# Nanobody design against the biotin carboxyl carrier protein

Target, the biotin carboxyl carrier protein of bacterial acetyl-CoA carboxylase: MDIRKIKKLIEMLEASGIAELEITEGEESVRISRYGQTPPMPAMPYPPQAYNLAPPPAASAPAAEAAPASKPAPDGKIIRSPMVGTFYNAPAPDADPFVKLGDDIKAGDTVCIIEAMKMFNRIEADFGGKIVEILVENGQPVEYDEPLFVVK

Starting nanobody: QVQLQESGGGLVQAGGSLRLSCAASGRISAIYLMGWYRQAPGKERELVATIDAYGPTDYADSVRGRFTIARDNAKNTVYLQMNSLNPEDTAVYYCNADLWDSESKGFDEYWGQGTQVTVSS

A model of the two together, with the target as the first chain:
Amino acid sequence: MDIRKIKKLIEMLEASGIAELEITEGEESVRISRYGQTPPMPAMPYPPQAYNLAPPPAASAPAAEAAPASKPAPDGKIIRSPMVGTFYNAPAPDADPFVKLGDDIKAGDTVCIIEAMKMFNRIEADFGGKIVEILVENGQPVEYDEPLFVVK
Amino acid sequence: QVQLQESGGGLVQAGGSLRLSCAASGRISAIYLMGWYRQAPGKERELVATIDAYGPTDYADSVRGRFTIARDNAKNTVYLQMNSLNPEDTAVYYCNADLWDSESKGFDEYWGQGTQVTVSS
Repeated sequence: MDIRKIKKLIEMLEASGIAELEITEGEESVRISRYGQTPPMPAMPYPPQAYNLAPPPAASAPAAEAAPASKPAPDGKIIRSPMVGTFYNAPAPDADPFVKLGDDIKAGDTVCIIEAMKMFNRIEADFGGKIVEILVENGQPVEYDEPLFVVK
Repeated sequence: QVQLQESGGGLVQAGGSLRLSCAASGRISAIYLMGWYRQAPGKERELVATIDAYGPTDYADSVRGRFTIARDNAKNTVYLQMNSLNPEDTAVYYCNADLWDSESKGFDEYWGQGTQVTVSS
């Protein structure tokens, strides 16, 4: 497939408002999509993406359902991370978690550890209540001010 | 009830070595932090070394490179290997542990009785 032909196809796709174009020429096939999930084409130095191509047709018609895609808005008070690091839910690798869903906590109770720069920081609740959601998993990287727990 | 028992102290000549041990016994939910402090006559108790449950260690500047802290999880024991000792290391050495108690949902701090280390010139 000539690169000049591919460029022209991209221009036609943009001008016509077509969401997806697929052309097969002999043994070669080209598919171009404007919407939905695109393969990770920018900065792709790796050859093994063939197995992890998202099926663009399945993602091309999600009618505005993606507004709160991964998590609903929290209902209650939020315990947030005071630092960038790695979330740990237990005082030691082989120990039970500090808190579980449904536990009652008080201000000053330790709820997790955030590891930053080889320092393990105990995170205490600023307020009391009942743990109704745990928003992060053990070993998950967290950002400054990232929600960790929902407390009512 | 948790107890910390130190051992391995004593008299040693300058340039010598000692190995301190601290064993934790009793009802232990989890050991979060263990370490060693020391107190020389007329001085305040100072941190010597700590070892975190997840692995990180920290040392006072005066002992860095000479002392090594290690832990044995199976025995709930922490060790302090002290090399290249000098008379300024003479002190009572205290084991310290910060333990998680799952029933109270809090940390409790424990201290050992202390073990004397004396370094003669």

The site combined a nonpolar target surface (P91, A92, P93, F98, I113 and F120) with charged target residues, including D103, D109, E115 and R122. The starting binder engaged it through A30 and Y32 in CDR1; D52, A53, Y54 and P56 in CDR2; and D98, W100, K105 and F107 in CDR3. Numbering is sequential along each chain and follows no antibody scheme. Every structure and binding outcome described here was computed rather than measured.

## The three loops and the surface around target F120

In round 1, D52R + G106K produced a predicted gain over the start and became the current lead. Binder D52 had rested against target F120, whereas R52 found no lasting partner. In CDR3, K106 formed a hydrogen bond to the backbone of target G108, where glycine had made no stable contact. The pose shifted, bringing binder Y54 against target I113 and letting binder K105 bond to the backbone of target F98. These additions may have outweighed the lost packing, though neither swap could be credited alone.

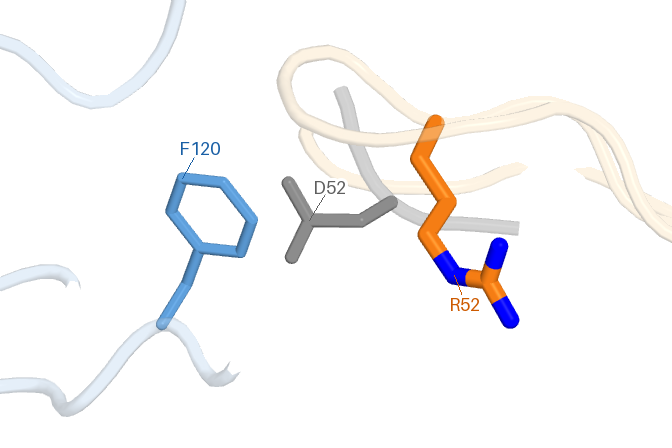
D52R beside target F120, with the old side chain gray, the new one orange and the target blue. Here and below, any dashes link polar atoms that lie close in one sampled model; the text goes by what most predictions agree on, which may be fewer bonds.

Round 2, Y32F + F107G, brought a large predicted loss. Binder Y32 had lain against target I113 and R122, and F107 against target P91, F98, T110 and R122. The variant could not be placed reliably. Deleting the ring at 107 was chemically more drastic than removing a hydroxyl at 32, and plausibly cost more.

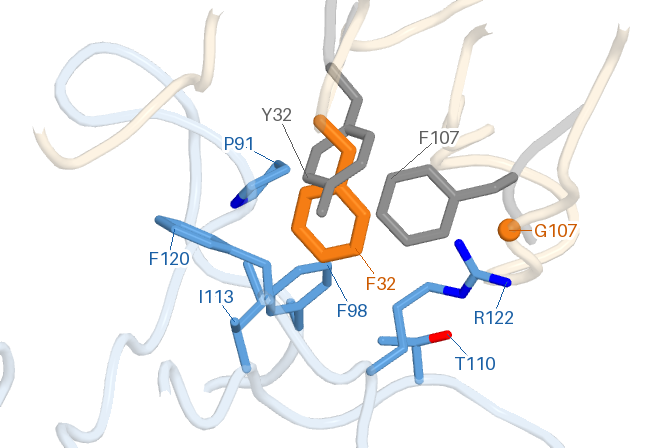
Y32F + F107G with target P91, F98, T110, I113, F120 and R122.

A large predicted loss also followed I31Q + Y32V in round 3. Binder I31 had only grazed target A92, while Y32 had covered target I113 and R122. No dependable complex emerged. Valine may have been too short to replace the ring, but a contribution from the polar glutamine could not be excluded.

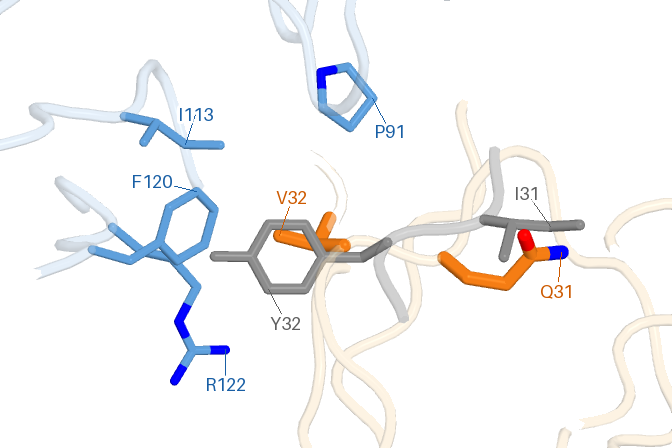
I31Q + Y32V with target P91, I113, F120 and R122.

In round 4, Y32T + D98K left the prediction about level, and the current lead was kept. Binder T32 traded tyrosine's contacts for packing against target F120 and a hydrogen bond to the P91 backbone. Binder K98 gave up aspartate's salt bridge to target R122 but bonded to the F120 backbone. The shifted pose also brought binder L33 and R52 against F120, while Y54, K105 and F107 shed contacts. A small residue at 32 was therefore tolerable in this pairing, perhaps because the new interactions compensated.

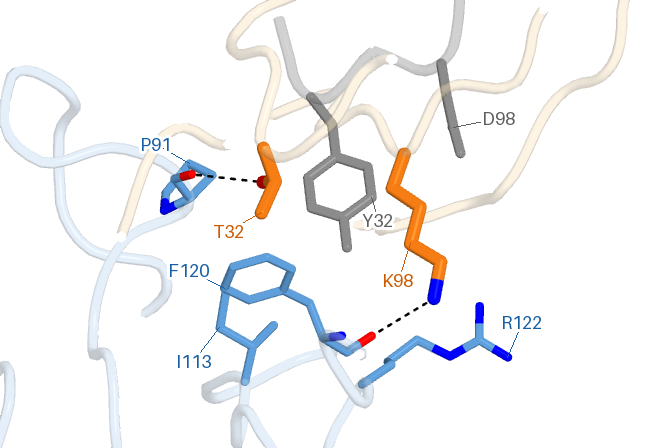
Y32T + D98K with target P91, I113, F120 and R122.

## The target's proline loop and neighbouring surfaces

Y54T + F107L gave a large predicted loss in round 5. Binder Y54 had spanned target Y88, P91, A92, P93, I113 and F120 and bonded to the A90 backbone. Aromatic rings stack well against proline, and threonine probably could not cover this surface. With no reliable pose, the effect of leucine at binder 107 remained unclear.

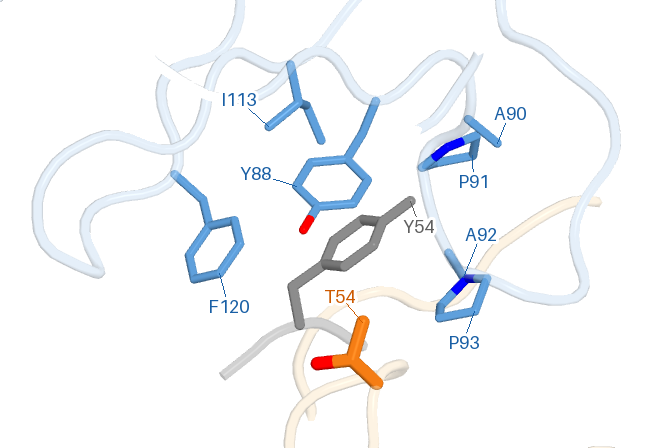
Y54T overlaid on the earlier pose, with target Y88, A90 to P93, I113 and F120.

Round 6 paired Y54D + D98L, again for a large predicted loss. The swaps put a charge where the binder had faced nonpolar residues and removed the acid that had paired with target R122. Either could have contributed to the lack of a credible complex.

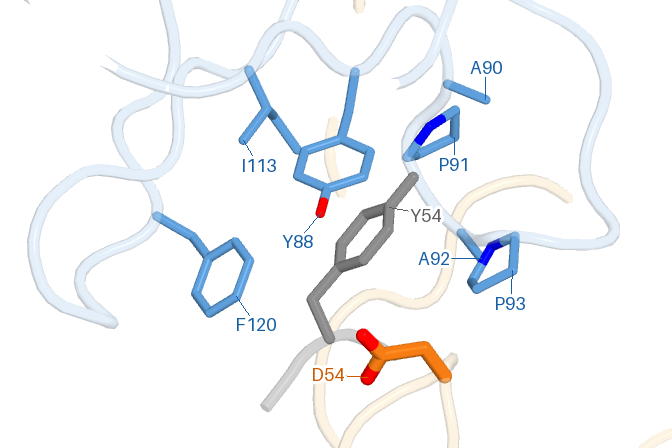
Y54D overlaid on the earlier pose, with target Y88, A90 to P93, I113 and F120.

In round 7, K105S + K106N led to a large predicted loss. Binder K105 had contacted target D109 and the F98 backbone, and K106 the backbone of target G108. The pose became uncertain, possibly because the shorter, neutral side chains lacked both reach and attraction to this acidic region.

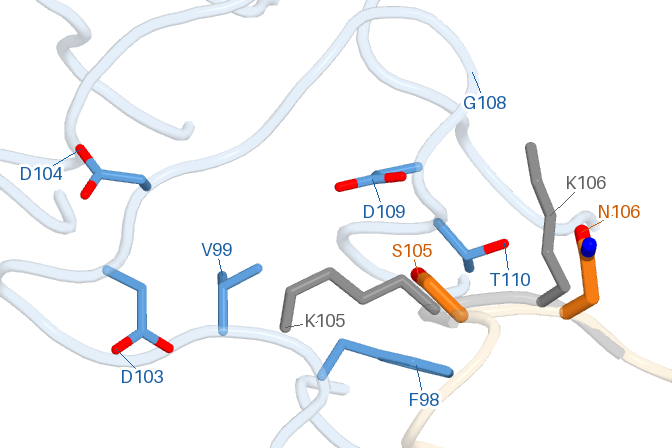
K105S + K106N with target F98, D103, D104, G108 and D109.

A53L + F107W, in round 8, also registered a large predicted loss. Binder A53 had sat against target A92, and F107 among target P91, F98, T110 and R122. Both replacements were bulkier, so crowding was a possible cause, although no trustworthy structure was available to show it.

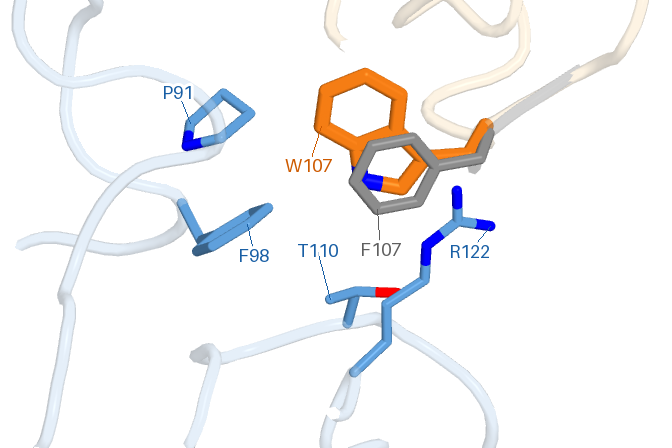
F107W overlaid on the earlier pose, with target P91, F98, T110 and R122.

Round 9 combined Y32R + Y54R + K106D + F107W and incurred a large predicted loss. Charged arginines replaced the binder's tyrosines over target I113 and the proline loop, an acid replaced the lysine bonded to target G108, and the ring facing target F98 grew. No convincing pose remained, and the effects could not be separated.

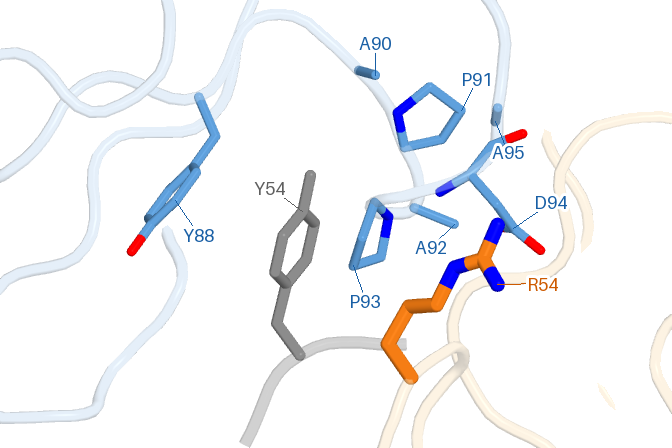
Y54R overlaid on the earlier pose, with target Y88 and A90 to A95.

The outcome of Y32R + Y54G + K105G + F107L in round 10 was another large predicted loss. The glycines removed binder side chains that had reached the target's proline loop and D109. Stripping both regions together may explain why the variant found no clear placement.

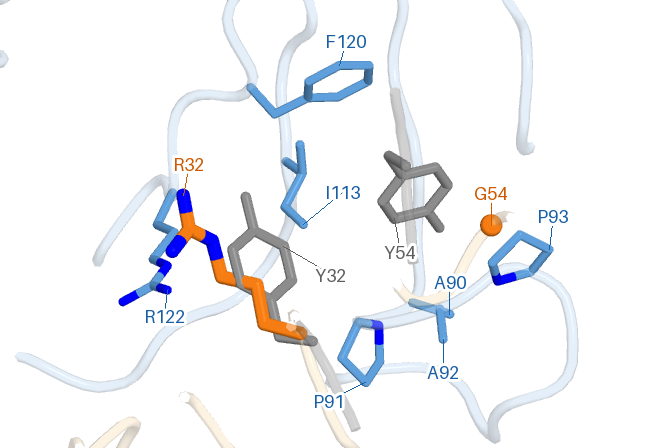
Y32R + Y54G overlaid on the earlier pose, with target A90 to P93, I113, F120 and R122.

Round 11, A53L + D98T, ended in a large predicted loss. Leucine again added bulk opposite target A92, and threonine could not maintain the salt bridge to target R122. The complex was unresolved, but round 4 had tolerated losing that bridge, which made crowding at binder 53 a reasonable suspect.

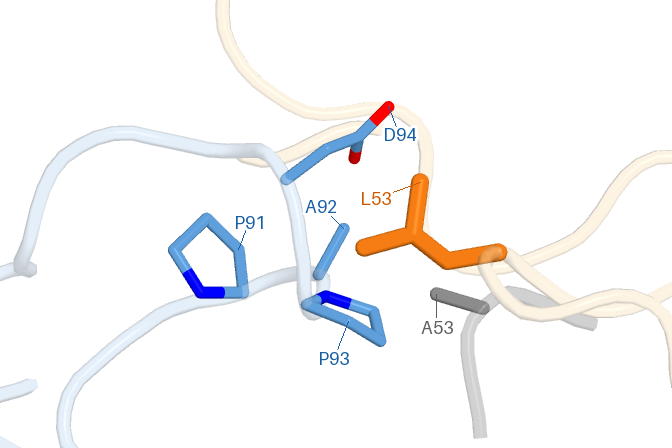
A53L overlaid on the earlier pose, with target P91 to D94.

A30S + Y32K + Y54L + G55L caused a large predicted loss in round 12. Binder A30 had touched target P91, and G55 had just brushed target F120. Losing both tyrosine rings, perhaps along with glycine's flexibility in CDR2, could account for the absence of a reliable pose.

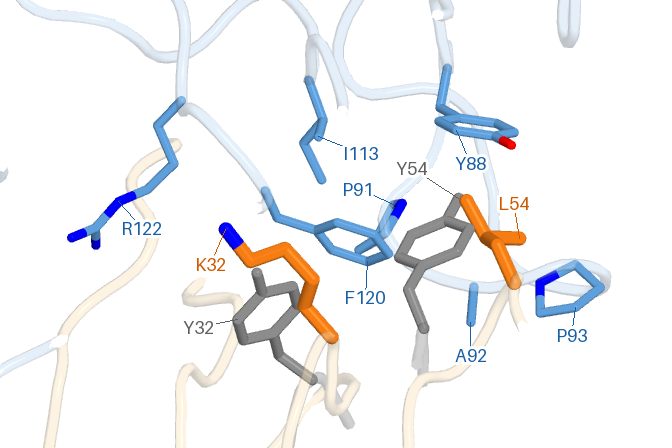
Y32K + Y54L with target Y88, P91 to P93, I113, F120 and R122.

In round 13, Y32F + Y54M produced a predicted loss, though a less severe one. In a shifted pose, binder F32 retained target I113 and R122 and added F120. Binder M54 still reached target P91, P93 and F120, but lost Y88, A92, I113 and the A90 hydrogen bond. This suggested that a flexible hydrophobic chain only partly replaced tyrosine.

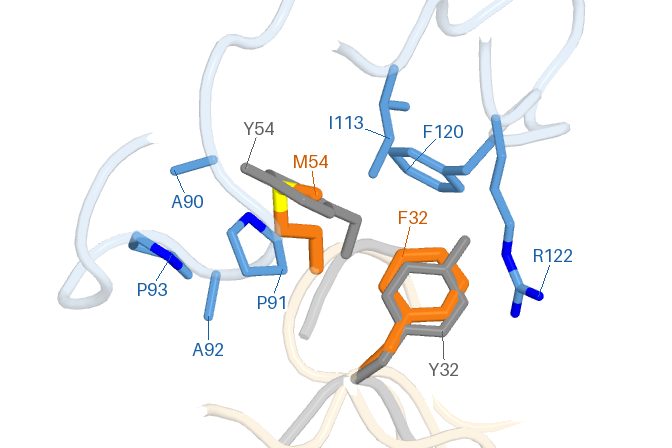
Y32F + Y54M with target A90 to P93, I113, F120 and R122.

## The target's acidic patches

Round 14, L33Q + A53S + K105R + F107L, yielded a predicted gain and became the current lead. Binder R105 exchanged lysine's bond to target F98 for salt bridges with D103 and D109 and hydrogen bonds to the D104 and T110 backbones. Arginine's broad charged group suits such clustered acids. Binder S53 kept target A92 and added a bond to the P91 backbone, while Q33 only skimmed target F120, where L33 had made no stable contact.

Binder L107 left target P91 and F98, lay against T110, I113 and R122, and bonded through its own backbone to T110 and R122. As the pose moved, binder Y32 gained a hydrogen bond to target E115, and Y54 left target I113 and F120 but bonded to the A92 backbone. No swap was isolated, but leucine at 107 was evidently acceptable in this setting.

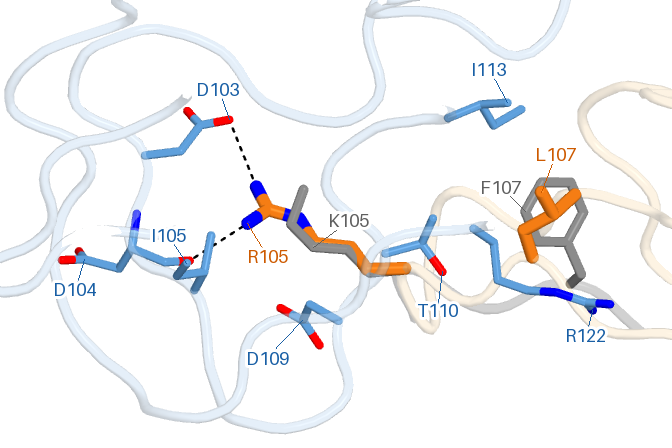
K105R + F107L with target D103, D104, D109, T110, I113 and R122.

Y32K + R52K met with a large predicted loss in round 15. In the current lead, both binder residues engaged target E115, Y32 by a hydrogen bond and R52 by a salt bridge. The variant had no dependable pose. Despite their suitable charge, the lysines probably could not reproduce Y32's packing against target I113 and F120 or R52's bond to the backbone of target M117.

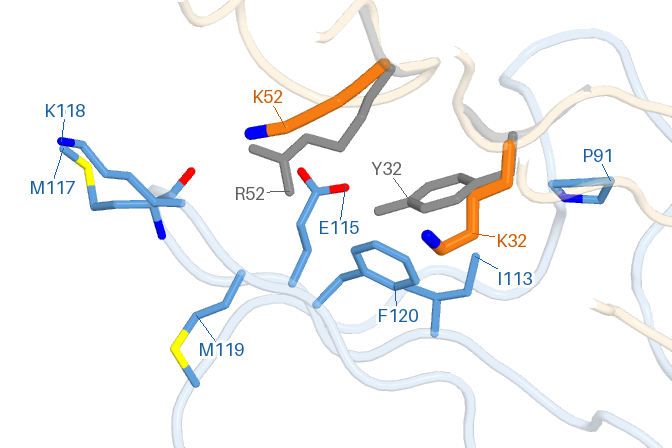
Y32K + R52K overlaid on the earlier pose, with target I113, E115 and M117 to F120.

Round 16, S104E + R105N, likewise gave a large predicted loss. Binder S104 had lightly touched the target's K106 and D109. Glutamate there may have repelled D109, while asparagine could not preserve the salt bridges to target D103 and D109. No reliable complex was obtained.

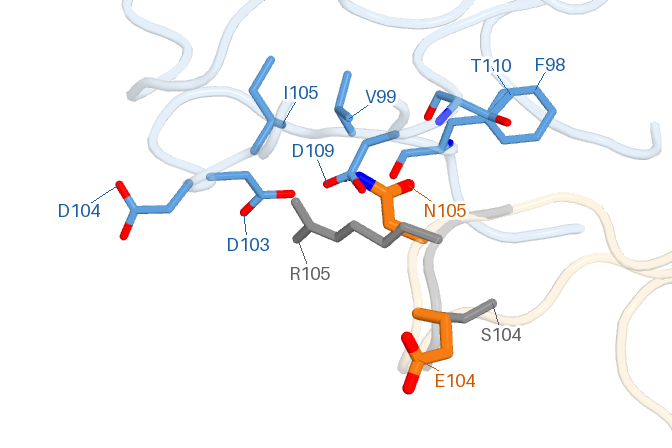
S104E + R105N with target F98, D103, D104, D109 and T110.

## Contacts near target F120 and P91

In round 17, P56N + D98H delivered a predicted gain and was carried forward. Binder N56 lightly touched target A116 and M117, where proline had no stable contact. Binder H98 stayed against target F120 but lost the R122 salt bridge. Binder R52 gained a bond to the backbone of target A116, while Y54 lost its contact with target P91 and its bond to A92. These mixed changes did not clearly explain the gain.

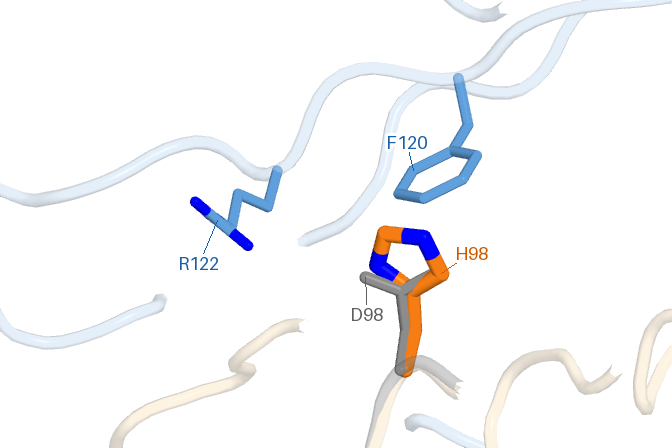
D98H with target F120 and R122, the old binder overlaid on the new pose.

A30V + W100Y made little predicted difference in round 18 and was not retained. Binder V30 kept target P91 and added A95, whereas Y100 kept target P91 and F98 but lost T110. In the shifted pose, binder D58 exchanged packing for a salt bridge with target K118, and Y54 added contacts with target A90 and A92. The changes appeared to balance.

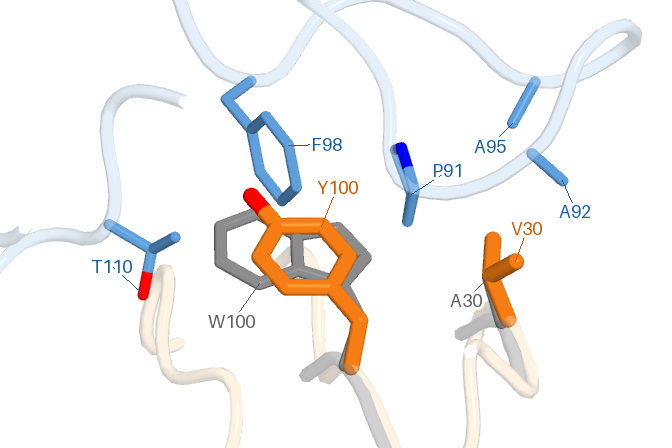
A30V + W100Y with target P91, A95, F98 and T110, the old binder overlaid on the new pose.

## The whole interface

The best design came from round 17 and represented a large predicted gain over the start. It carried L33Q + D52R + A53S + P56N + D98H + K105R + G106K + F107L.

Final nanobody: QVQLQESGGGLVQAGGSLRLSCAASGRISAIYQMGWYRQAPGKERELVATIRSYGNTDYADSVRGRFTIARDNAKNTVYLQMNSLNPEDTAVYYCNAHLWDSESRKLDEYWGQGTQVTVSS

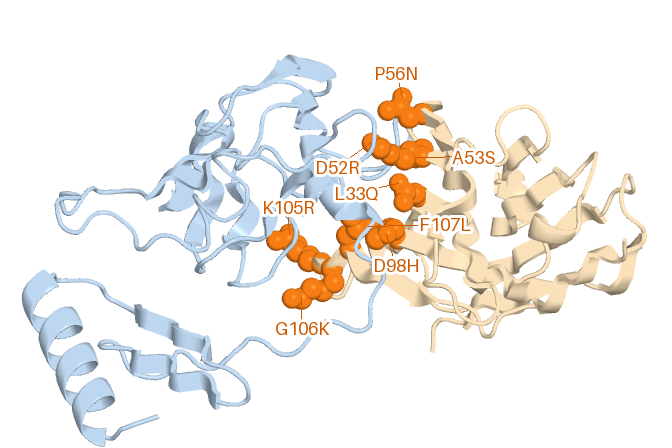
The final complex, with the target pale blue, the binder pale orange and side chains that differ from the start as orange spheres.

Because swaps always came in groups, preferences at single positions remained inferences. On the nonpolar surface, the predictions favored a binder with tyrosine at 54 against the target's proline loop, a small residue such as serine at 53, an aromatic at 100, and leucine or phenylalanine at 107. Binder Y32 combined packing with a hydrogen bond, although threonine was tolerated alongside K98. Position 98 did not need an acid, and histidine there rested against target F120.

Around that surface, the predictions favored long, basic binder side chains: R105 at target D103 and D109, R52 at target E115, and K106 at target G108. They disfavored combinations that replaced Y54, put leucine at 53, placed a positive charge at 32, put glycine or tryptophan at 107, or removed the positive charge from 105 or 106.